# Changing an antibody interface against an exodeoxyribonuclease X-like domain

The target was an exodeoxyribonuclease X-like C-terminal domain-containing protein from a Chloroflexota bacterium, possibly just one domain of it. Its site consisted mostly of loops, bordered by a helical stretch, and mixed aromatic with charged side chains.

Target sequence: MPSLEEAQGREIAFGRFHGHTLGEIASFEPSYIDWLAQTISRDPDLVAAARVIQADLDARGVQRRPRPPLR

Starting antibody Fv, heavy and light variable domains: VH: QVQLVQSGAEVKKPGASVKVSCKASGYTFTEYTIHWVRQAPGQGLEWMGTINPENGKANYAQKFQGRVSMTRDTSTSTVYMELSSLRYEDTAVYYCARPMDYSSSSSFPASEFALAYWGQGTLVTVSS VL: QSVLTQPASVSGSPGQSITISCTGTSSDGVDLDFVSWYQQHPGKAPKLMIYEVSKRPSGVSSRFSGSKSGNTASLTISGLQAEDEADYYCFSLASSTSFVFGGGTKLTVL

Co-folded model of the target and the binder:
């Protein structure tokens, strides 16, 4: 498991936040971290980093909107 | 209305470079990534890469790594794709494309992987 | 090469249903939860028909439906019509940082 600092510094290379770090995404739109941790299955290192940040958001009580249900 | 308008057809010699433009309108240019996709005559669609216009960061398909460069100019709402060391097999129609709206009622992040808006295509012919 | 495999061609008669498959390999890490489908008529840009496996954009006929099972996504066209004759491509996230189109399927309406 990465440290919180390592996880926050990790950059993503796809999607709306392409070129942003997970720390930045957690600040902009923390629900995106929940999506990464729960939905992305093909990059276990990315998922591990997202879960570390997710735990930090949970510990700090950061409110997130519910993820829409899959159809 | 979202529009992606591409530069005109090009004829190039092997070994040259080509730079295709894609001018975006009808939405906030920096809010959405732009994909580049090509299609050789009679062939299928081939993904080339993406660019995030907000920060200029690009991600390329491994096949094109080292030969492709994607850039943007936020003052003109235009993205560019440059392909160097052209070969005959690079003859193709080149498309730019943008994801569907993130704010729609669809799944929030997954909609970004669906290409809803396409440019008209730019034919690049590589011939001697 | 990360490859989404589609049949080269399929055919059907007006009014029938047909299904076009899109199969990934488990070794390529393709996640078909993000698959989208595109229709392309000759000389035209592709048109998004289905996204996120089974969702239809506004304006796409309910005759088009999508599904997934295991490593195979499927596009089903019911009530086949002459204008459905086109090329069809699947598209999805492949590996952690790249995207891939399937090889394409030519649909002929007989």
């Amino acid at each position: 498991m990465p440290s919180l600092e390592e996880a926050q510094g990790r950059e993503i290379a796809f999607g709306r936040f392409h070129g942003h770090t997970l720390g930045e995404i957690a600040s902009f739109e923390p629900s995106y971290i929940d999506w990464l941790a729960q939905t992305i299955s093909r990059d276990p290192d990315l998922v591990a980093a997202a879960r570390v940040i997710q735990a930090d958001l949970d510990a700090r009580g950061v409110q997130r909107r519910p993820r829409p249900p899959l159809r | 209305q979202v529009q992606l308008v591409q530069s005109g057809a090009e004829v190039k010699k092997p070994g040259a470079s080509v730079k295709v433009s894609c001018k975006a309108s009808g939405y906030t240019f920096t809010e959405y990534t732009i994909h580049w996709v090509r299609q050789a005559p009679g062939q299928g669609l081939e993904w080339m890469g993406t660019i995030n216009p907000e920060n200029g960061k690009a991600n390329y398909a491994q096949k094109f790594q080292g030969r492709v460069s994607m850039t943007r100019d936020t003052s003109t709402s235009t993205v560019y794709m440059e392909l160097s060391s052209l070969r005959y097999e690079d003859t193709a129609v080149y498309y730019c494309a943008r994801p569907m709206d993130y704010s729609s009622s669809s799944s929030f992040p997954a909609s970004e992987f669906a290409l809803a808006y396409w440019g008209q295509g730019t034919l690049v012919t590589v011939s001697s | 090469q990360s490859v989404l495999t589609q049949p080269a061609s399929v055919s059907g008669s007006p009014g029938q249903s047909i299904t076009i498959s899109c199969t990934g390999t488990s070794s390529d890490g393709v996640d078909l939860d993000f698959v989208s489908w595109y229709q392309q008529h000759p000389g035209k840009a592709p048109k998004l028909m289905i996204y996120e496996v089974s969702k239809r954009p506004s304006g796409v006929s309910s005759r088009f439906s999508g599904s997934k099972s295991g490593n195979t996504a499927s596009l089903t066209i019911s009530g086949l019509q002459a204008e459905d004759e086109a090329d069809y491509y699947c598209f999805s996230l492949a590996s952690s940082t790249s995207f891939v189109f399937g090889g394409g399927t030519k649909l002929t309406v007989l």

Complexes of target and binder were modelled, so every structure and binding outcome here was a prediction rather than a measurement. Residues were numbered sequentially along each chain, not by an antibody scheme. Each variant was made from and compared with the reference, the best design so far, which at first was the starting Fv.

1. When heavy-chain Asn55→Ile was introduced, the predicted verdict for binding was essentially no change. In CDR-H2, the asparagine had hydrogen-bonded to the backbone of target His18, whereas isoleucine lay against target Gly19 and His20. The new packing may have roughly repaid the lost bond, and the change was not kept.

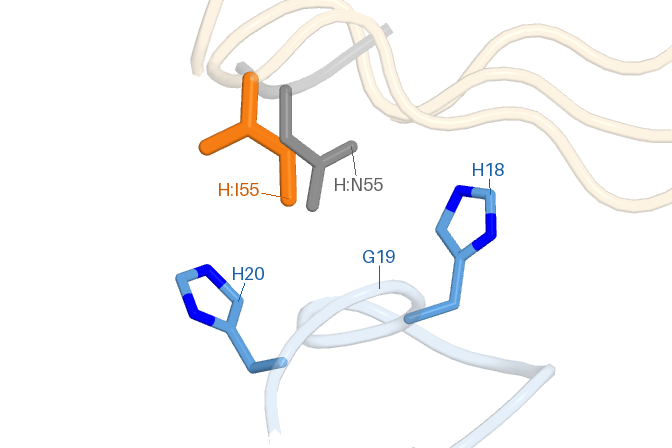
Heavy-chain Asn55→Ile, with the old side chain in gray, the new one in orange, and target His18, Gly19 and His20 in blue. The close-ups each come from a single predicted structure, whose polar contacts are dashed; the text counts only contacts that most of the models share.

2. This variant placed heavy-chain Thr33→Phe, Asn59→Leu and Phe108→Tyr on the binder; predicted affinity fell far below the reference. Heavy-chain Thr33 had grazed target Gly15 and His18, heavy-chain Asn59 had grazed target Ala13 and His18, and heavy-chain Phe108 had rested on target Tyr32. The variant could not be placed reliably. Added bulk or altered polarity may have been responsible, but no single change could be blamed.

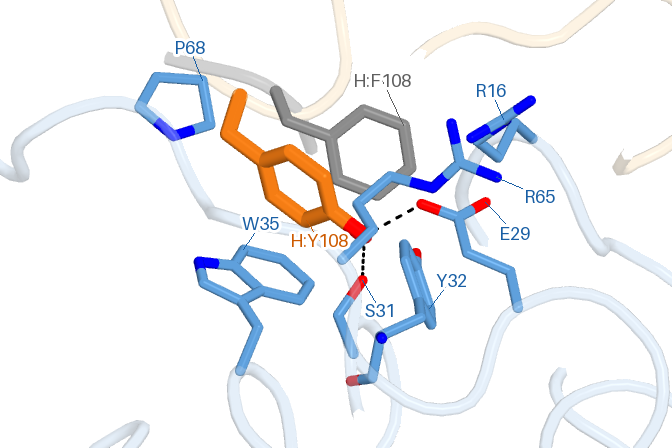
Heavy-chain Phe108→Tyr, with target residues including Glu29, Tyr32 and Trp35.

3. As I read the prediction, heavy-chain Ala58→Pro was a non-event for binding. Both residues only brushed target His18, so this CDR-H2 position apparently accepted proline's backbone constraint without gaining anything from it.

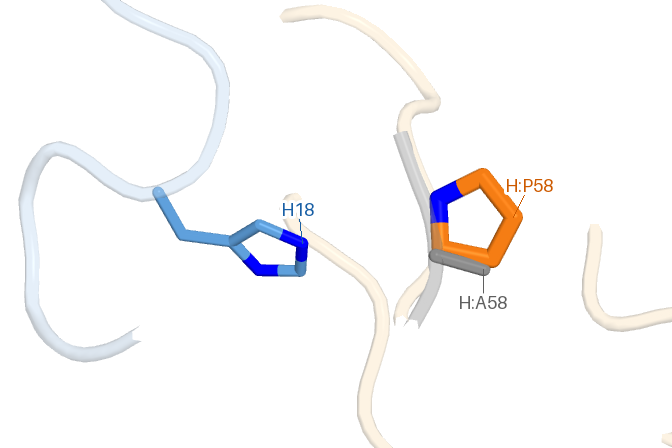
Heavy-chain Ala58→Pro beside target His18.

4. Heavy-chain Glu54→Lys, Ala110→His and Phe113→Ser appeared, in the model, to render the binder less potent at binding than the reference. Heavy-chain Glu54 had hydrogen-bonded to target His20. In CDR-H3, the alanine had skimmed target Trp35, and the phenylalanine had pressed against target Phe14 and Trp35. No dependable complex emerged, leaving the charge reversal and the missing aromatic ring as plausible but unseparated causes.

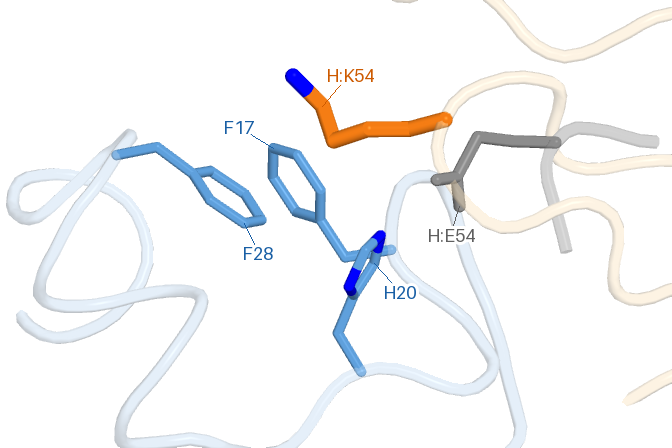
Heavy-chain Glu54→Lys with target Phe17, His20 and Phe28.

5. The light-chain Phe34→Met variant was predicted to bind the target about as well as the reference. The CDR-L1 ring had covered target Trp35, Thr39 and Ile40, of which methionine retained only Thr39. A flexible hydrophobic side chain seemed sufficient here, though the reference kept its phenylalanine.

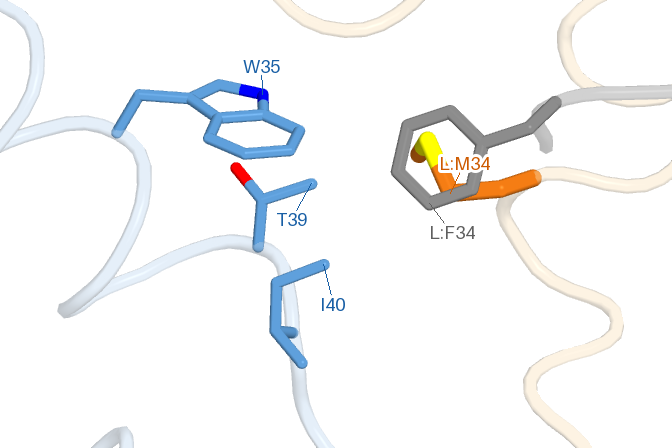
Light-chain Phe34→Met with target Trp35, Thr39 and Ile40.

6. The binder with heavy-chain Glu54→His was expected to bind less avidly than the reference. This lone CDR-H2 change removed the carboxylate that had hydrogen-bonded to target His20, and the binding geometry became uncertain. An acidic side chain perhaps suited that neighbourhood better than a second histidine ring.

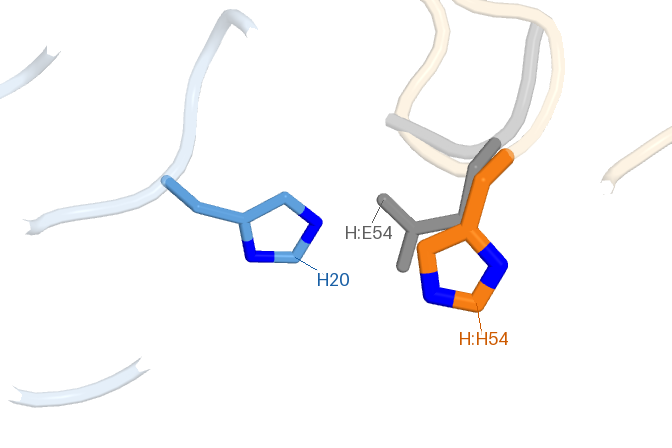
Heavy-chain Glu54→His beside target His20.

7. With light-chain Ser54→Leu introduced, the computed verdict for binding was little or no change. Neither residue at this CDR-L2 position made lasting contact with the target, so the added hydrophobic surface presumably found no partner.

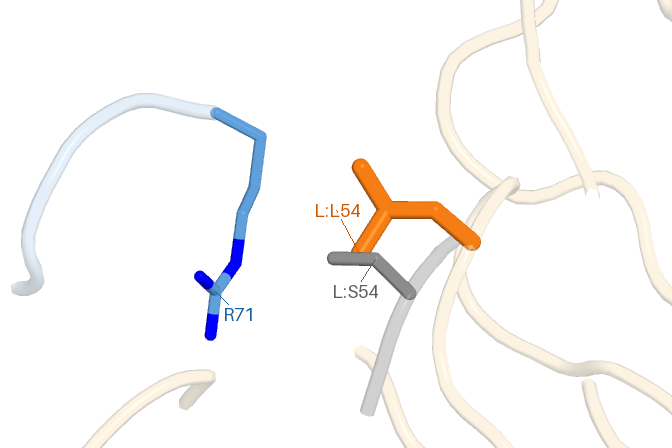
Light-chain Ser54→Leu with target Arg71.

8. This variant carried light-chain Leu93→Thr; modelled affinity decreased sharply relative to the reference. The CDR-L3 leucine had made only glancing contact with target Ile40, too little to explain the loss, and the variant had no trustworthy placement. A smaller, polar residue may have given the neighbouring binder loops less support.

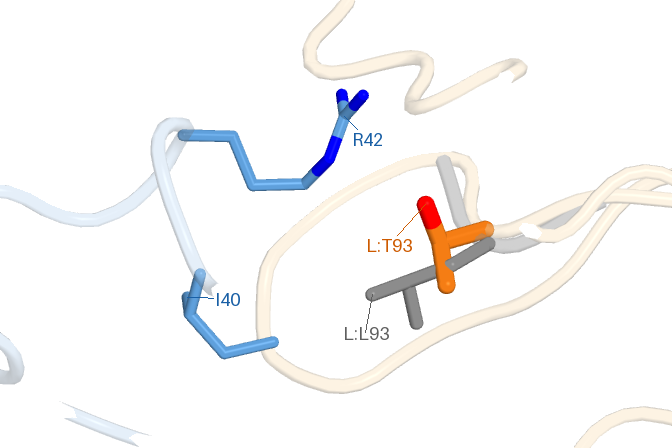
Light-chain Leu93→Thr, laid onto the earlier design's pose, with target Ile40 and Arg42.

9. The way I saw it, heavy-chain Ala58→Leu with Phe113→Tyr was a predicted loss for binding. The alanine had scarcely reached target His18, while the phenylalanine had sat against target Phe14 and Trp35. Burying a hydroxyl among those rings could have been costly, but the new complex was uncertain and the bulkier leucine could not be excluded.

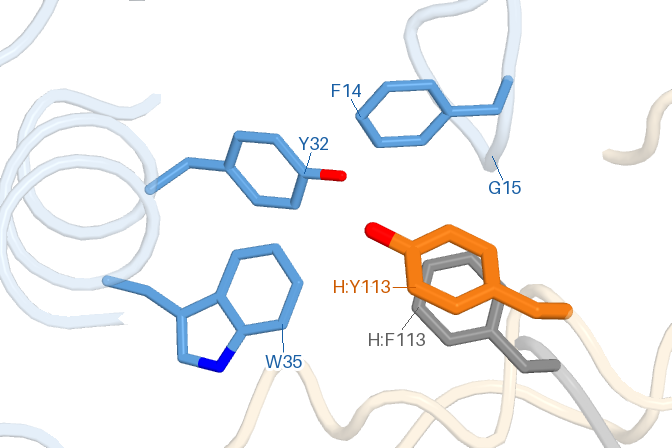
Heavy-chain Phe113→Tyr with target Phe14, Gly15, Tyr32 and Trp35.

10. Heavy-chain Ile51→Thr, Glu54→Arg and Tyr102→Arg seemed, by prediction, to render the binder far less potent at binding than the reference. The isoleucine had brushed target His18, the glutamate had bonded to target His20, and the tyrosine had leaned on target Arg16. No convincing arrangement was found. Repulsion from target Arg16 was one possible cause, although the changes were not tested separately.

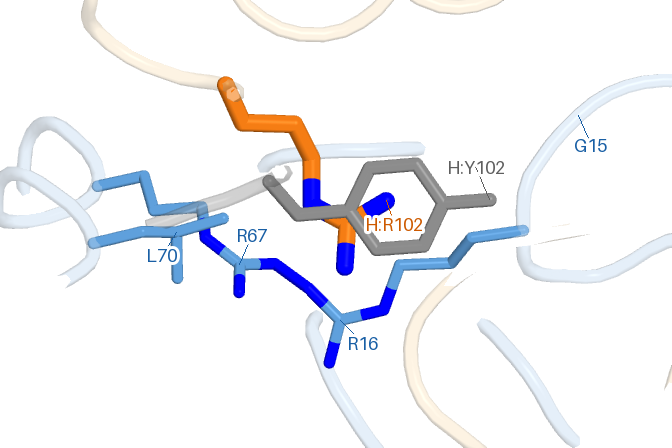
Heavy-chain Tyr102→Arg with target Gly15, Arg16, Arg67 and Leu70.

11. The heavy-chain Asn55→Tyr and Phe108→Leu variant was computed to bind worse than the reference. It replaced the amide bonded to the backbone of target His18 with a large ring, and removed the ring lying against target Tyr32. Crowding or lost aromatic packing might have mattered, but the model was too uncertain to say which.

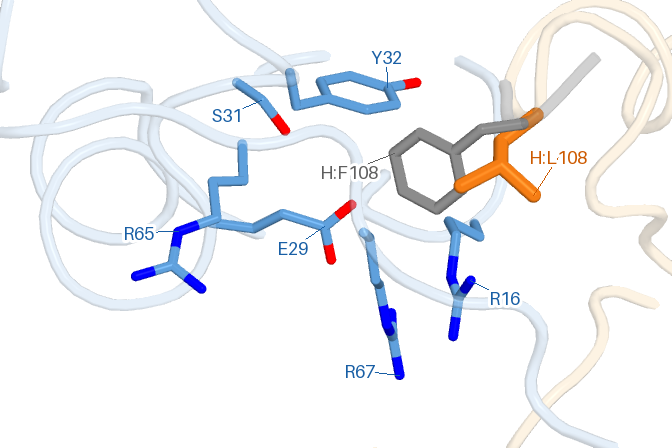
Heavy-chain Phe108→Leu with target residues including Arg16, Glu29 and Tyr32.

12. The binder with heavy-chain Pro109→Gly and light-chain Leu93→Phe was expected to bind more avidly than the reference, and replaced it. Glycine largely gave up the proline's packing against target Tyr32 and Trp35. Light-chain Phe93 settled against target Phe14, where leucine had merely grazed target Ile40, and heavy-chain Phe113 gained contact with target Ile40. The aromatic pairing, a more flexible CDR-H3, or both may have helped. Both changes were carried forward.

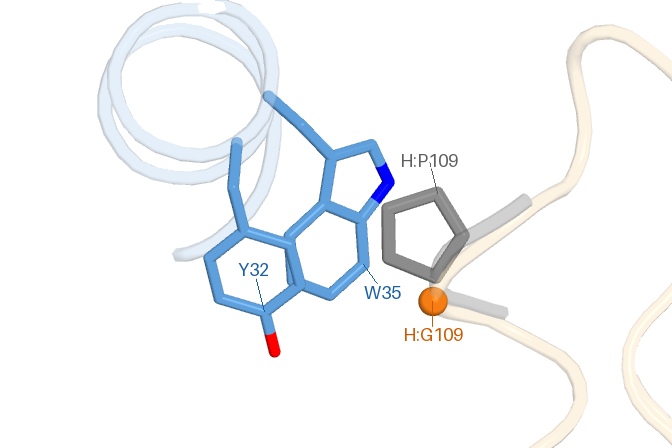
Heavy-chain Pro109→Gly with target Tyr32 and Trp35.

13. When heavy-chain Asn55→Asp was introduced, the predicted verdict for binding was severe impairment. Asparagine had bonded to the backbone of target His18, and the aspartate variant could not be positioned with confidence. Isoleucine had shed that bond harmlessly in variant 1, so the likelier problem was the added negative charge, next to heavy-chain Glu54.

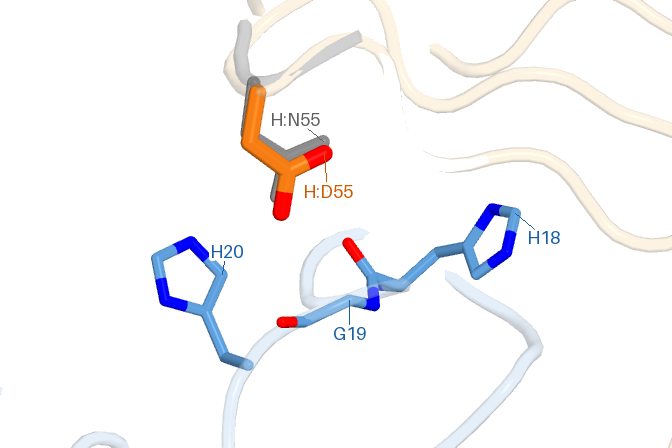
Heavy-chain Asn55→Asp, laid onto the earlier design's pose, with target His18, Gly19 and His20.

14. This variant put light-chain Ser26→Glu, Asp31→Glu and Phe99→Tyr on the binder; predicted affinity increased, making it the reference. Light-chain Glu26 lay against target Arg42, which serine had hardly reached. Light-chain Asp31 had simply rested on that arginine, but the longer glutamate ran along target Ile40, Ser41 and Arg42, hydrogen-bonding to the backbone of the latter two and to the serine's side chain. Light-chain Tyr99 preserved the contact with target Phe14 and added a bond to the backbone of target Gly15. Elsewhere, heavy-chain Thr50 and Asn52 gained contacts with target His18, while heavy-chain Asn59, Phe108 and Phe113 lost packing with target Ala13, Arg67 and Trp35, respectively. The new hydrogen bonds plausibly outweighed those losses, and all three changes were kept.

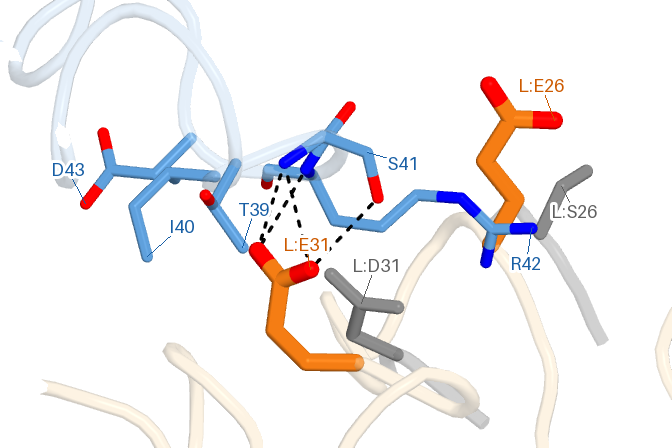
Light-chain Asp31→Glu and Ser26→Glu with target Thr39 through Asp43.

15. To my eye, heavy-chain Gly109→Pro with light-chain Glu26→Ser and Glu31→Asp was a loss for modelled binding. These reversions restored packing of heavy-chain Pro109 and Phe113 against target Trp35. However, light-chain Ser26 let go of target Arg42, light-chain Asp31 lacked the bonds to target Ser41 and Arg42, and light-chain framework Asn71 lost its bond to that arginine. The recently gained contacts with target His18 also disappeared. At least one reverted residue evidently mattered, and the reference stood.

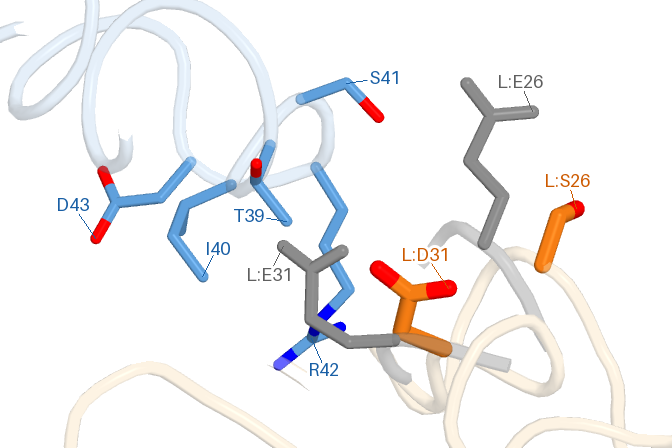
Light-chain Glu31→Asp and Glu26→Ser with target Thr39 through Asp43.

16. Heavy-chain Ser107→Glu appeared, in the model, to leave the binder about as potent at binding as the reference. The CDR-H3 serine had hydrogen-bonded to target Trp35, whereas glutamate found no consistent partner. That bond seemed dispensable, but serine stayed.

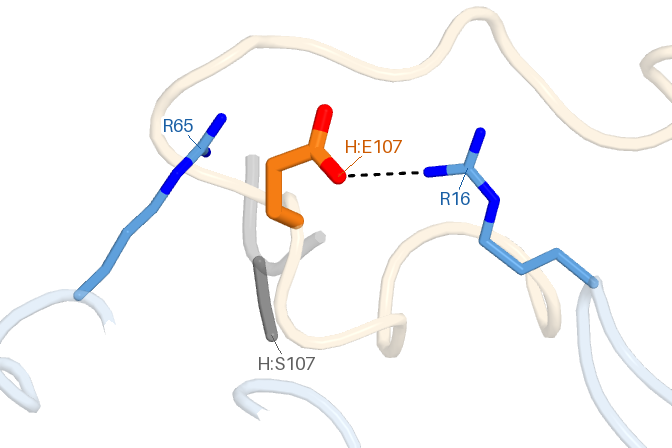
Heavy-chain Ser107→Glu, with the old binder laid onto the new pose, near target Arg16 and Arg65.

17. The variant with heavy-chain Glu54→Ile and light-chain Tyr99→Ile was predicted to bind far worse than the reference. Heavy-chain Ile54 only skimmed target His20 where there had been a hydrogen bond, and light-chain Ile99 lost both target Phe14 and the backbone bond to target Gly15. New contacts from heavy-chain Thr33 and Tyr102 to target Arg16, and from heavy-chain Asn52 to target His20, apparently did not compensate. Either change could have dominated.

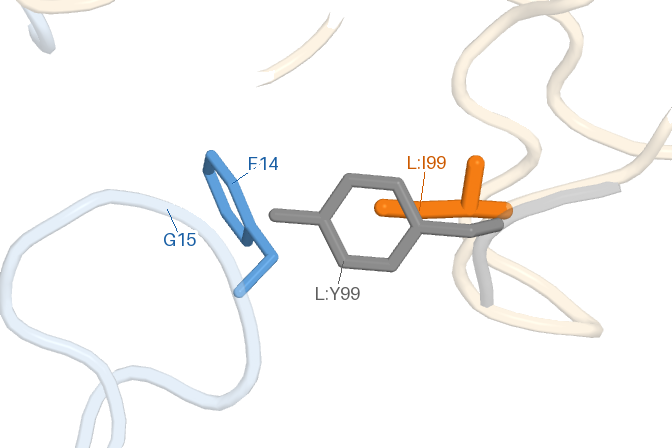
Light-chain Tyr99→Ile with target Phe14 and Gly15.

18. The binder with heavy-chain Asn55→Ile was expected to bind more avidly than the reference, and the change was kept. As in variant 1, packing against target Gly19 and His20 replaced the backbone bond to target His18. This time heavy-chain Thr28 also met target Leu70, heavy-chain Thr33 met target Arg16, and the backbone of heavy-chain Ser107 bonded to that arginine, although heavy-chain Glu54 lost its bond to target His20. The intervening changes may have let a once-neutral substitution seat the heavy chain more favorably.

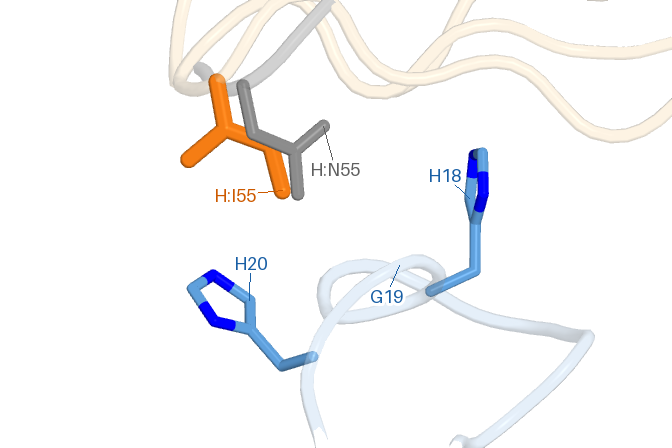
Heavy-chain Asn55→Ile with target His18, Gly19 and His20.

Variant 18 was the best design overall, with a confidently modelled interface and far better predicted binding than the start. It carried heavy-chain Asn55→Ile and Pro109→Gly, plus light-chain Ser26→Glu, Asp31→Glu, Leu93→Phe and Phe99→Tyr.

Final sequence: VH: QVQLVQSGAEVKKPGASVKVSCKASGYTFTEYTIHWVRQAPGQGLEWMGTINPEIGKANYAQKFQGRVSMTRDTSTSTVYMELSSLRYEDTAVYYCARPMDYSSSSSFGASEFALAYWGQGTLVTVSS VL: QSVLTQPASVSGSPGQSITISCTGTESDGVELDFVSWYQQHPGKAPKLMIYEVSKRPSGVSSRFSGSKSGNTASLTISGLQAEDEADYYCFSFASSTSYVFGGGTKLTVL

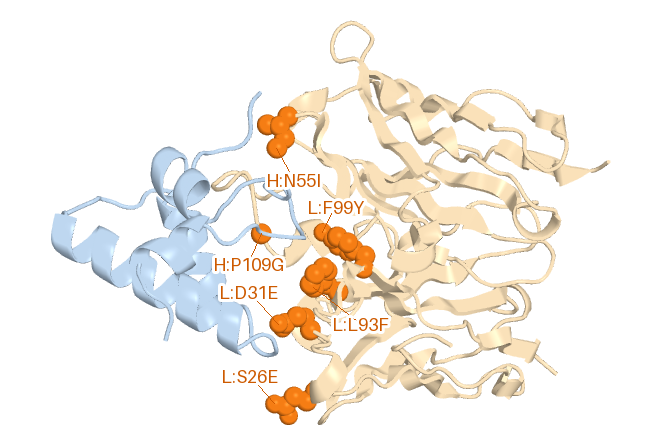
The whole final complex, with the target in pale blue, the binder in pale orange, and side chains differing from the start as orange spheres.

The predictions favored aromatic rings around target Phe14, supplied by light-chain Phe93 and Tyr99 and heavy-chain Phe113, with heavy-chain Phe108 covering target Phe17, Tyr32 and Trp35. They also favored long acidic side chains at light-chain positions 26 and 31, facing the target loop around Arg42, although these arrived with another change and shared the credit. Near target His18 to His20, the preferred arrangement combined hydrogen bonding from heavy-chain Asn52 with hydrophobic packing from heavy-chain Ile55, the latter helping only in the later background. Salt bridges joined heavy-chain Glu31 to target Arg16 and heavy-chain Lys57 to target Glu11.

The clearest things to avoid, from single changes, were aspartate at heavy-chain 55, threonine at light-chain 93 and histidine at heavy-chain 54. Every variant that replaced heavy-chain Glu54 was predicted to bind worse, even though its hydrogen bond was absent from the final model. Combinations that altered heavy-chain Tyr102, Phe108 or Phe113, or removed the ring at light-chain 99, were also disfavored, which argued more tentatively for keeping those aromatic residues.